Fitting a nanobody to a Bacteroidales replication protein

The site on this Bacteroidales replication protein mixes greasy side chains with acidic ones across helices and a loop. Covering the greasy groups is favorable, but burying a carboxylate is costly unless hydrogen bonds replace the water it loses. A binder has to manage both.

Target sequence: MNTRLSKKETMVYGNIEVMADVIGGNKYFTFAELYDFDLDNTKDELKEILNSLTEKGYLKSFNDFDKTYRVLK

Starting nanobody: QVQLVESGGGSVQAGGSLRLSCAASGRSLSEYIVAWFRQAPGKERENVAVIGRRGVITYYAESVKGRFTISRDNAKNTVYLQMNSLKPEDTAVYYCAAVYGNPSSLTSPGEYDYWGQGTQVTVSS

Backbone model:
């Protein structure tokens, strides 16, 4: 399923891009890193958005202890 | 609004160490991204280091990697820059800066809304 992003998903995906440009792991980030950057969402809201981005094919979730994601596009 | 005051600057011989502090008042820094910038005479202000709101993200300019460490203590409302193995090229006025919200760049001075007055660091050979 390849669907367009909601407004919130677009903003969070943009934050992922800004954060990733600086932290040196261009395509990889952890939940903790994103939460460290994103002001606008609670932990639960951010988890829901990341799950949706993963379902829509923008991210891969590794389901590891560190809650790592990879940017797919 | 938040007010930032840097301290800990001074003169040191090359190879020495200094620790800069950026103390905030008016608001808690815990929701701010904080960065250190520096400006040498006749040069543009440049990013030195960035720290995320909870200290998870850290970034360092290539010229200071391995020598400088940014940290924060949100209970003391303070951000630090530990500067080791100092070189004459590190001579500059050092500024801390903070932004509330989601900046489009972590290293651009124009993205930071609040600035301290600066503290002078002078490294002699």
């Amino acid at each position: 399923m390849n669907t367009r992003l909601s407004k919130k998903e677009t903003m969070v995906y943009g934050n992922i891009e800004v954060m990733a440009d600086v932290i040196g792991g261009n395509k990889y980030f952890t939940f903790a890193e994103l939460y460290d950057f994103d002001l606008d969402n609670t932990k639960d809201e951010l988890k829901e958005i990341l799950n949706s981005l993963t379902e829509k094919g923008y991210l891969k979730s590794f389901n590891d202890f560190d809650k790592t994601y990879r940017v797919l596009k | 609004q938040v007010q930032l005051v840097e301290s800990g600057g001074g003169s040191v011989q090359a190879g020495g160490s200094l620790r800069l502090s950026c103390a905030a008042s008016g608001r808690s820094l815990s929701e701010y991204i904080v960065a250190w910038f520096r400006q040498a005479p006749g040069k543009e202000r440049e990013n030195v280091a960035v720290i995320g709101r909870r200290g998870v993200i850290t970034y360092y300019a290539e010229s200071v990697k391995g020598r400088f460490t940014i940290s924060r203590d949100n209970a003391k409302n303070t951000v630090y820059l530990q500067m080791n193995s100092l070189k004459p090229e590190d001579t500059a006025v050092y500024y801390c800066a903070a932004v509330y919200g989601n900046p489009s760049s972590l290293t651009s001075p124009g993205e930071y809304d609040y600035w301290g007055q600066g503290t002078q660091v002078t490294v002699s050979s």

All structures here are computed, and every gain or loss in binding is a prediction, not a measurement. Numbering runs sequentially along each chain, not by an antibody scheme. Replaced residues always belong to the nanobody, whose binding loops are CDR1, CDR2 and CDR3. Each variant is compared with its parent, the best design up to that point.

Problem: In CDR2, Gly52 grazes target Asp36, while Arg53 hydrogen-bonds to target Asp36 and the Phe37 backbone and rests against Leu39. What follows from changing glycine 52 to isoleucine and arginine 53 to glycine?

Solution: Predicted affinity decreases, and the parent stays. The variant cannot be placed reliably. Added bulk at 52 or the lost side chain at 53 could be responsible.

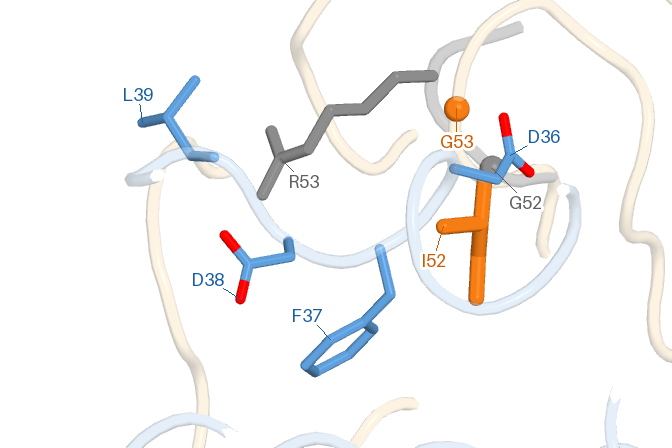
Glycine 52 to isoleucine and arginine 53 to glycine, overlaid on the parent's pose near target Asp36, Phe37 and Leu39, with old side chains gray, new ones orange and target residues blue. Throughout, dashed lines are the polar contacts of just the one model drawn; the text goes by what most predictions agree on, which may be fewer bonds.

Problem: Gly55 in CDR2 brushes target Asp36. In CDR3, Tyr100 touches target Leu39, and Asn102 hydrogen-bonds to the Leu39 backbone and Asp40. What if we change glycine 55 to valine, tyrosine 100 to arginine and asparagine 102 to threonine?

Solution: The variant is predicted to bind much more weakly and is dropped. Its position is uncertain, so contacts cannot identify the cause.

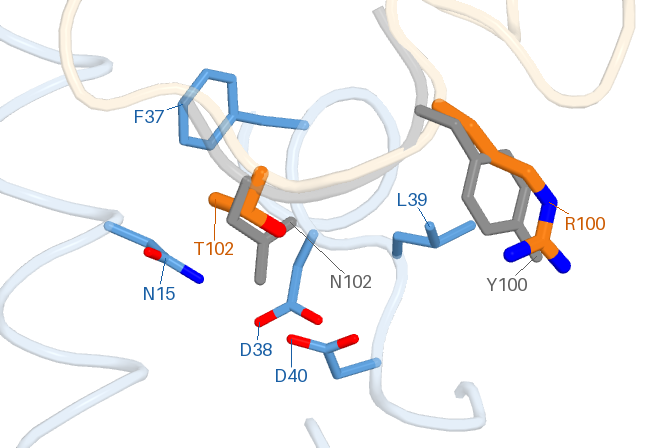
Asparagine 102 to threonine and tyrosine 100 to arginine, near target Phe37, Leu39 and Asp40.

Problem: Gly52 and Arg53 both lie by target Asp36. How does changing glycine 52 to glutamate and arginine 53 to aspartate affect binding?

Solution: Predicted affinity falls sharply, so the parent remains. No dependable complex emerges, but the new carboxylates plausibly repel target Asp36 and Asp38.

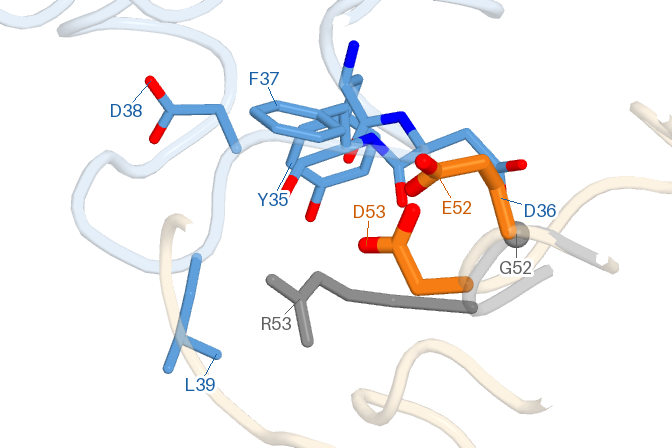
Arginine 53 to aspartate and glycine 52 to glutamate, overlaid on the parent's pose near target Asp36 and Asp38.

Problem: Arg53 reaches target Asp36, Phe37 and Leu39. Val56, also in CDR2, touches target Ala32 and Glu33 and bonds to Asp36 through its backbone. What about arginine 53 to serine with valine 56 to leucine?

Solution: We expect a far weaker binder and keep the parent. The binding geometry is unresolved. Serine may cover too little, or leucine may crowd the helix.

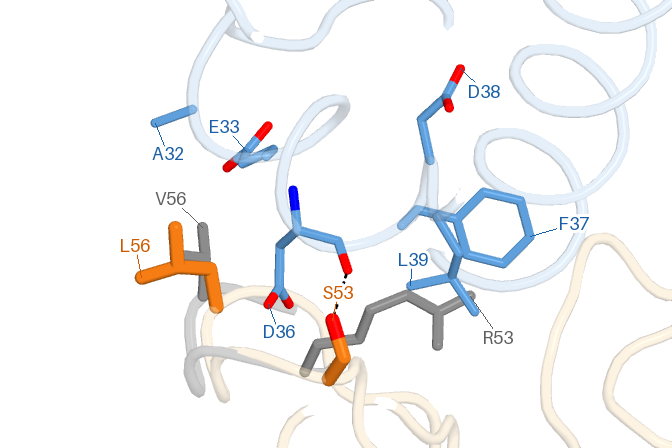
Valine 56 to leucine and arginine 53 to serine, near target Ala32, Glu33, Asp36 and Leu39.

Problem: Ile57 in CDR2 touches target Met19, Ile23, Glu33 and Asp36, while Arg53 and Asn102 bond to the stretch from Asp36 to Asp40. What happens with arginine 53 to tyrosine, isoleucine 57 to valine and asparagine 102 to tryptophan?

Solution: The variant is predicted to bind more tightly and becomes the parent. Tyr53 lies against target Asp36, Phe37 and Leu39. Val57 gives up Met19 but gains Phe37. Trp102 keeps a bond to Asp40 and reaches Met11, Val12, Asn15 and Asp38. The rings probably bury more surface, though the replacements cannot be credited separately.

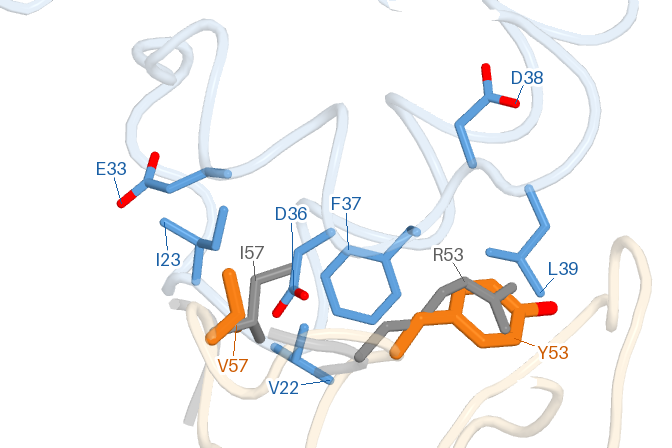
Isoleucine 57 to valine and arginine 53 to tyrosine, near target Ile23, Glu33, Asp36, Phe37 and Leu39.

Problem: Ile33 in CDR1 touches target Phe37, and Tyr59 in CDR2 touches target Val22. What comes of isoleucine 33 to leucine and tyrosine 59 to phenylalanine?

Solution: Predicted affinity decreases, and neither is kept. Both residues retain their partners, but nanobody Arg54 loses a hydrogen bond to target Tyr35, and nanobody Val56 leaves Ala32. CDR2 may have shifted.

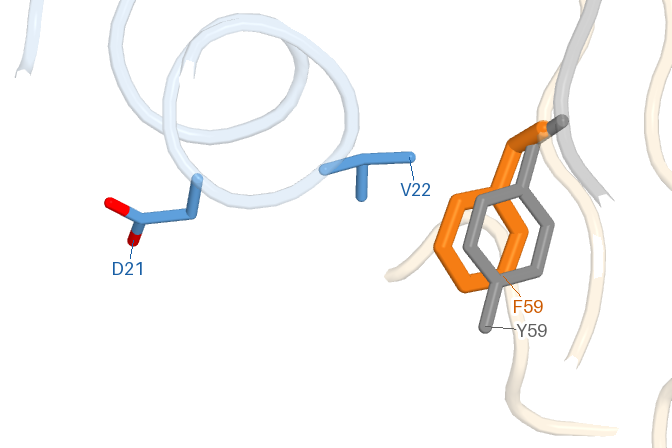
Tyrosine 59 to phenylalanine, beside target Asp21 and Val22.

Problem: Tyr59 rests on target Val22. What does tyrosine 59 to tryptophan do by itself?

Solution: This is expected to be a much weaker binder, so tyrosine stays. Tryptophan still touches Val22 and adds a hydrogen bond to its backbone. The contacts do not explain the loss.

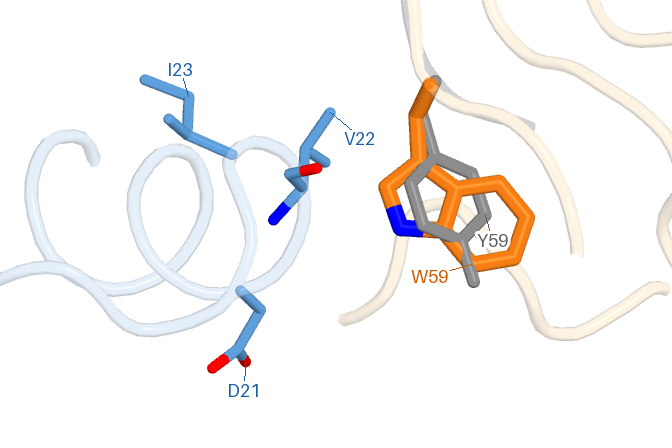
Tyrosine 59 to tryptophan, beside target Asp21, Val22 and Ile23.

Problem: Tyr53 covers target Asp36, Phe37 and Leu39, and Leu106 in CDR3 meets target Val18, Val22 and Phe37. How do tyrosine 53 to arginine and leucine 106 to phenylalanine fare?

Solution: The variant is predicted to bind more weakly and is set aside. Phe106 keeps leucine's partners, and Arg53 regains its bond to the Phe37 backbone. However, neighboring Arg54 loses bonds to target Tyr35 and the Asp38 backbone, which may outweigh that gain.

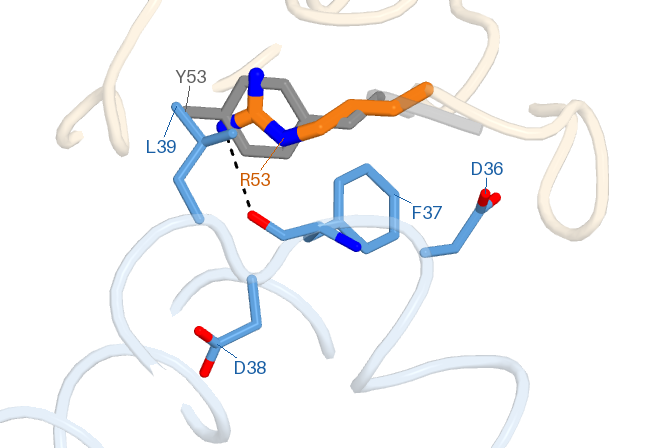
Tyrosine 53 to arginine, beside target Asp36, Phe37, Asp38 and Leu39.

Problem: Tyr53 and Val56 flank target Asp36, and Trp102 spans target Met11, Asn15 and Asp38. What results from tyrosine 53 to lysine, valine 56 to leucine and tryptophan 102 to arginine?

Solution: Predicted affinity drops steeply, leaving the parent in place. No trustworthy arrangement is found. Positive charge seems unable to compensate for the lost rings, although leucine may share the blame.

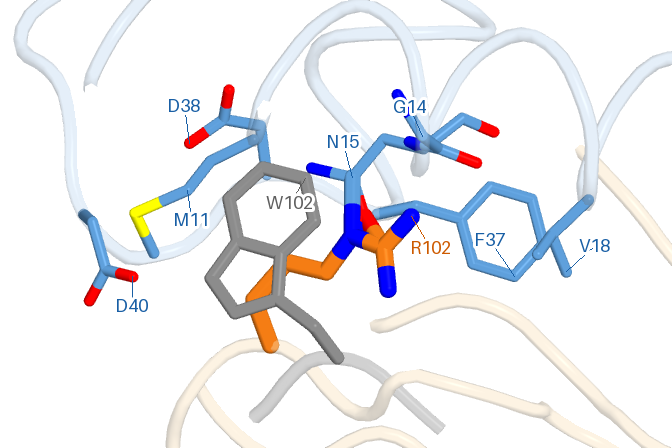
Tryptophan 102 to arginine, near target Met11, Asn15, Asp38 and Asp40.

Problem: Ser30 in CDR1 only skims target Leu39. What is the effect of serine 30 to glutamine?

Solution: The variant is expected to bind far more weakly and is discarded. It has no well-defined placement, and serine's faint contact does not explain why.

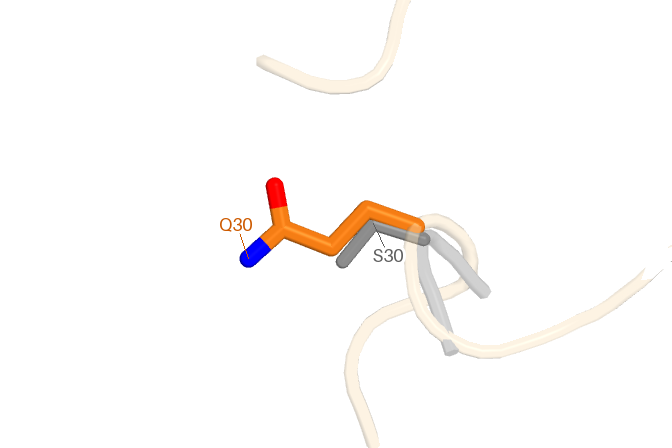
Serine 30 to glutamine, with no target residue close enough to draw.

Problem: The ring of Tyr59 meets target Val22. What happens on changing tyrosine 59 to methionine?

Solution: Predicted affinity decreases greatly, and the parent stands. Methionine also touches Val22, so that contact alone appears insufficient.

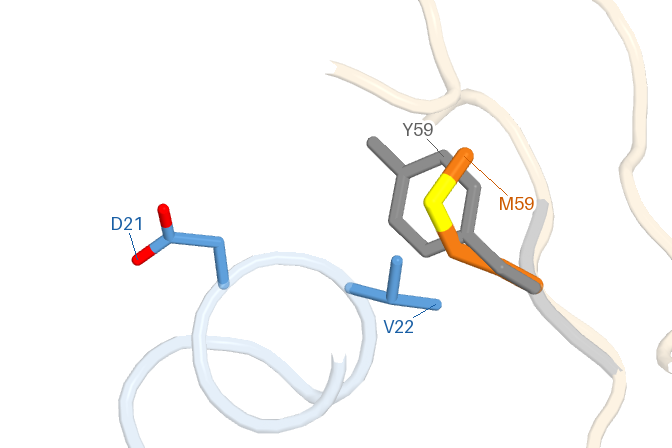
Tyrosine 59 to methionine, beside target Asp21 and Val22.

Problem: Arg54 lies against target Tyr35 and hydrogen-bonds to it, to Asp36 and to the Asp38 backbone. What does arginine 54 to lysine do?

Solution: Lysine is predicted to make a far weaker binder, so arginine remains. The complex is not modelled convincingly. Since the charge is unchanged, arginine's flat guanidinium group, which can donate hydrogen bonds in several directions, is probably what matters.

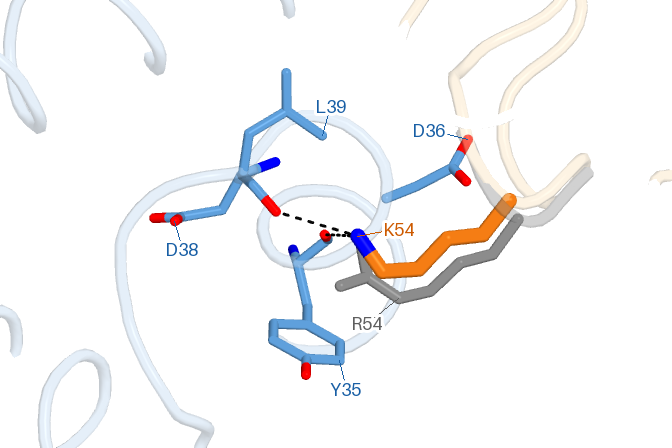
Arginine 54 to lysine, near target Tyr35, Asp36 and Asp38.

Problem: Tyr59 touches target Val22, next to acidic Asp21. How does tyrosine 59 to lysine fare?

Solution: Predicted affinity decreases, and the replacement is not kept. Lysine touches Val22 and bonds to its backbone, with no salt bridge to Asp21. Nanobody Arg54 loses a bond to target Tyr35 and nanobody Val57 leaves Ile23, suggesting a disturbed CDR2.

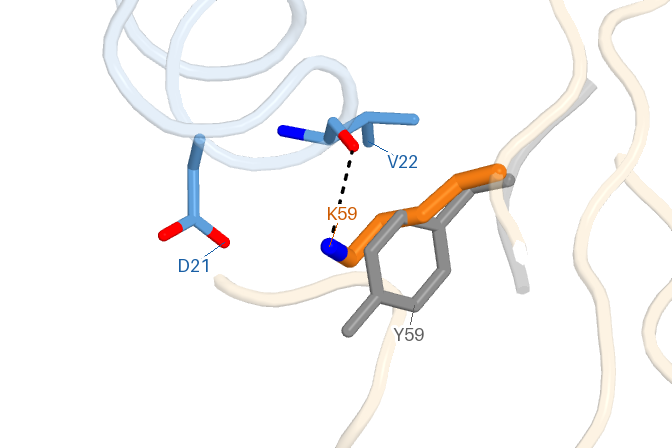
Tyrosine 59 to lysine, beside target Asp21 and Val22.

Problem: Tyr59 and Leu106 share target Val22, and Leu106 also meets Val18 and Phe37. What if we combine tyrosine 59 to tryptophan with leucine 106 to phenylalanine?

Solution: The variant is predicted to bind more weakly, though the loss is smaller than with Trp59 alone. The parent stays. Both rings touch Val22, but Phe106 misses Val18 and Phe37, perhaps because the rings compete for space.

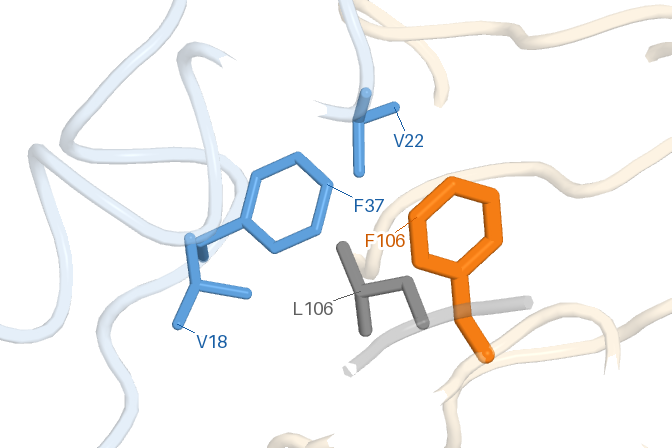
Leucine 106 to phenylalanine, near target Val18, Val22 and Phe37.

Problem: In CDR2, the Gly55 backbone now bonds to target Asp36, while Thr58 makes no lasting contact. What follows from glycine 55 to arginine and threonine 58 to valine?

Solution: We expect a much weaker binder and retain the parent. The variant's placement is unreliable. Glycine may permit a backbone turn that other residues resist, but it is never replaced alone.

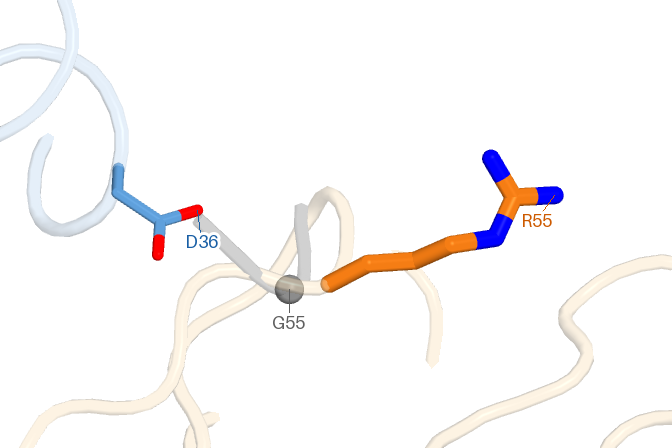
Glycine 55 to arginine, overlaid on the parent's pose beside target Asp36.

Problem: In CDR3, Val99 has no regular target partner, and Ser104 just brushes target Val18. What about valine 99 to leucine and serine 104 to lysine?

Solution: Predicted affinity increases, and this variant becomes the parent. Neither residue gains a contact, but nanobody Tyr53 adds a backbone bond to target Asp36 and touches Asp38. The benefit may be indirect, through loop shape or added positive charge near an acidic surface.

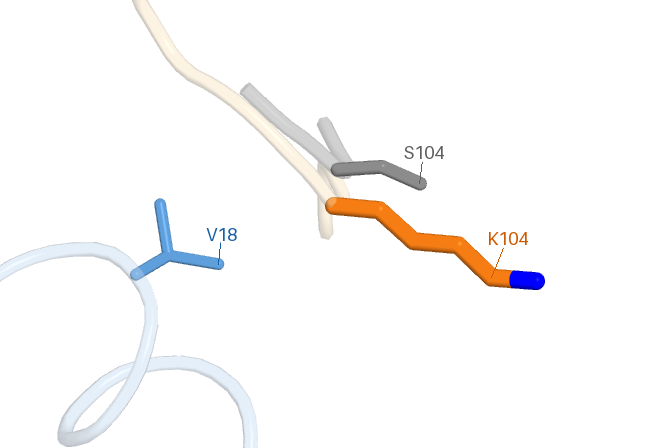
Serine 104 to lysine, beside target Val18.

Problem: Glu31 in CDR1 grazes target Leu39, while Tyr53 and Arg54 together hold the target from Tyr35 to Leu39. What comes of glutamate 31 to threonine, tyrosine 53 to isoleucine and arginine 54 to serine?

Solution: The variant is predicted to bind far more weakly and is dropped. No credible complex forms in the model. Losing Arg54 could suffice, given the lysine result.

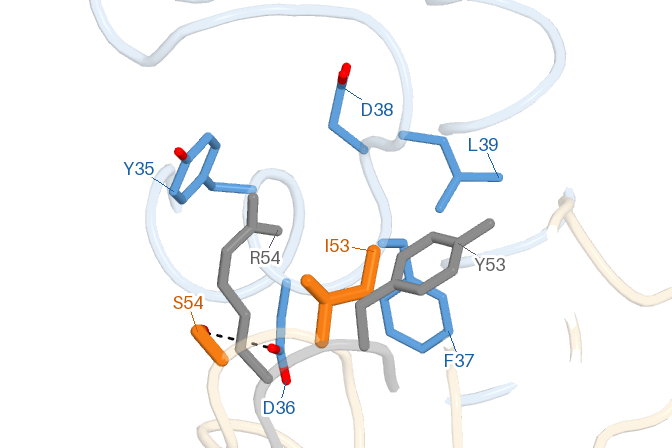
Tyrosine 53 to isoleucine and arginine 54 to serine, near target Tyr35, Asp36, Phe37 and Leu39.

Problem: Leu106 sits against target Val18, Val22 and Phe37. What does leucine 106 to tyrosine do?

Solution: Predicted affinity increases greatly, and the replacement is kept. Tyrosine retains those partners, adds target Met19 and hydrogen-bonds to Asn15, while nanobody Trp102 lets go of Val12. The ring probably fills the greasy patch while the hydroxyl satisfies its polar edge. Phenylalanine lacks that hydroxyl, though it appears only alongside other replacements.

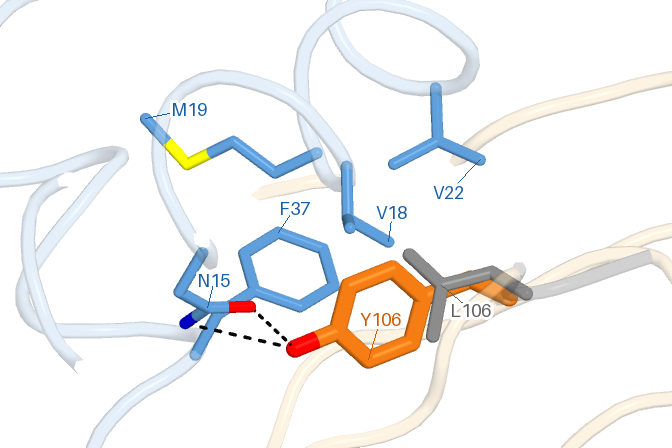
Leucine 106 to tyrosine, near target Asn15, Val18, Met19, Val22 and Phe37.

This last variant is the best overall, with a confidently modelled interface and far tighter predicted binding than the start. It carries Tyr53, Val57, Leu99, Trp102, Lys104 and Tyr106.

Final nanobody: QVQLVESGGGSVQAGGSLRLSCAASGRSLSEYIVAWFRQAPGKERENVAVIGYRGVVTYYAESVKGRFTISRDNAKNTVYLQMNSLKPEDTAVYYCAALYGWPKSYTSPGEYDYWGQGTQVTVSS

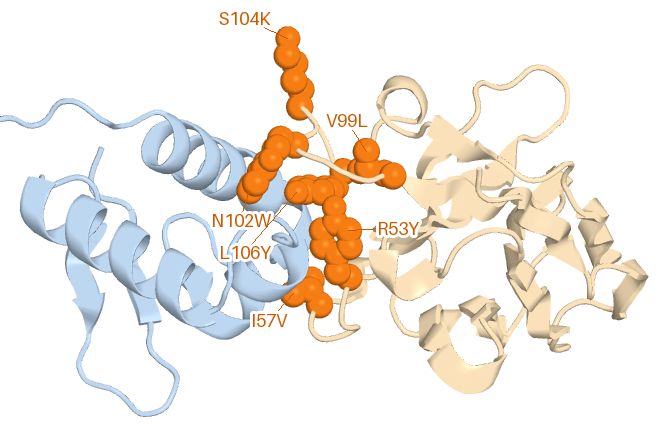
The final complex, with the target pale blue, the nanobody pale orange and side chains that differ from the start as orange spheres.

The predictions favor a CDR2 whose backbone, from 53 to 57, cradles target Asp36 in hydrogen bonds. Within it they favor tyrosine at 53 over target Phe37 and Leu39, arginine at 54 against Tyr35, glycine at 55, and compact valines at 56 and 57. Tyrosine at 59 outperforms every alternative tried against target Val22, and nanobody Ile33 helps cover Phe37.

In CDR3, they favor large rings that also carry a polar group: tryptophan at 102 between target Met11 and Asp40, and tyrosine at 106 spanning the greasy patch and Asn15. Leu99 and Lys104 are supported only as a pair.

The predictions argue against acidic residues near target Asp36, lysine at 54 and glutamine at 30. Small side chains at 53, bulk at 52 or 55, and leucine at 56 also look unfavorable, though each is seen only in combination.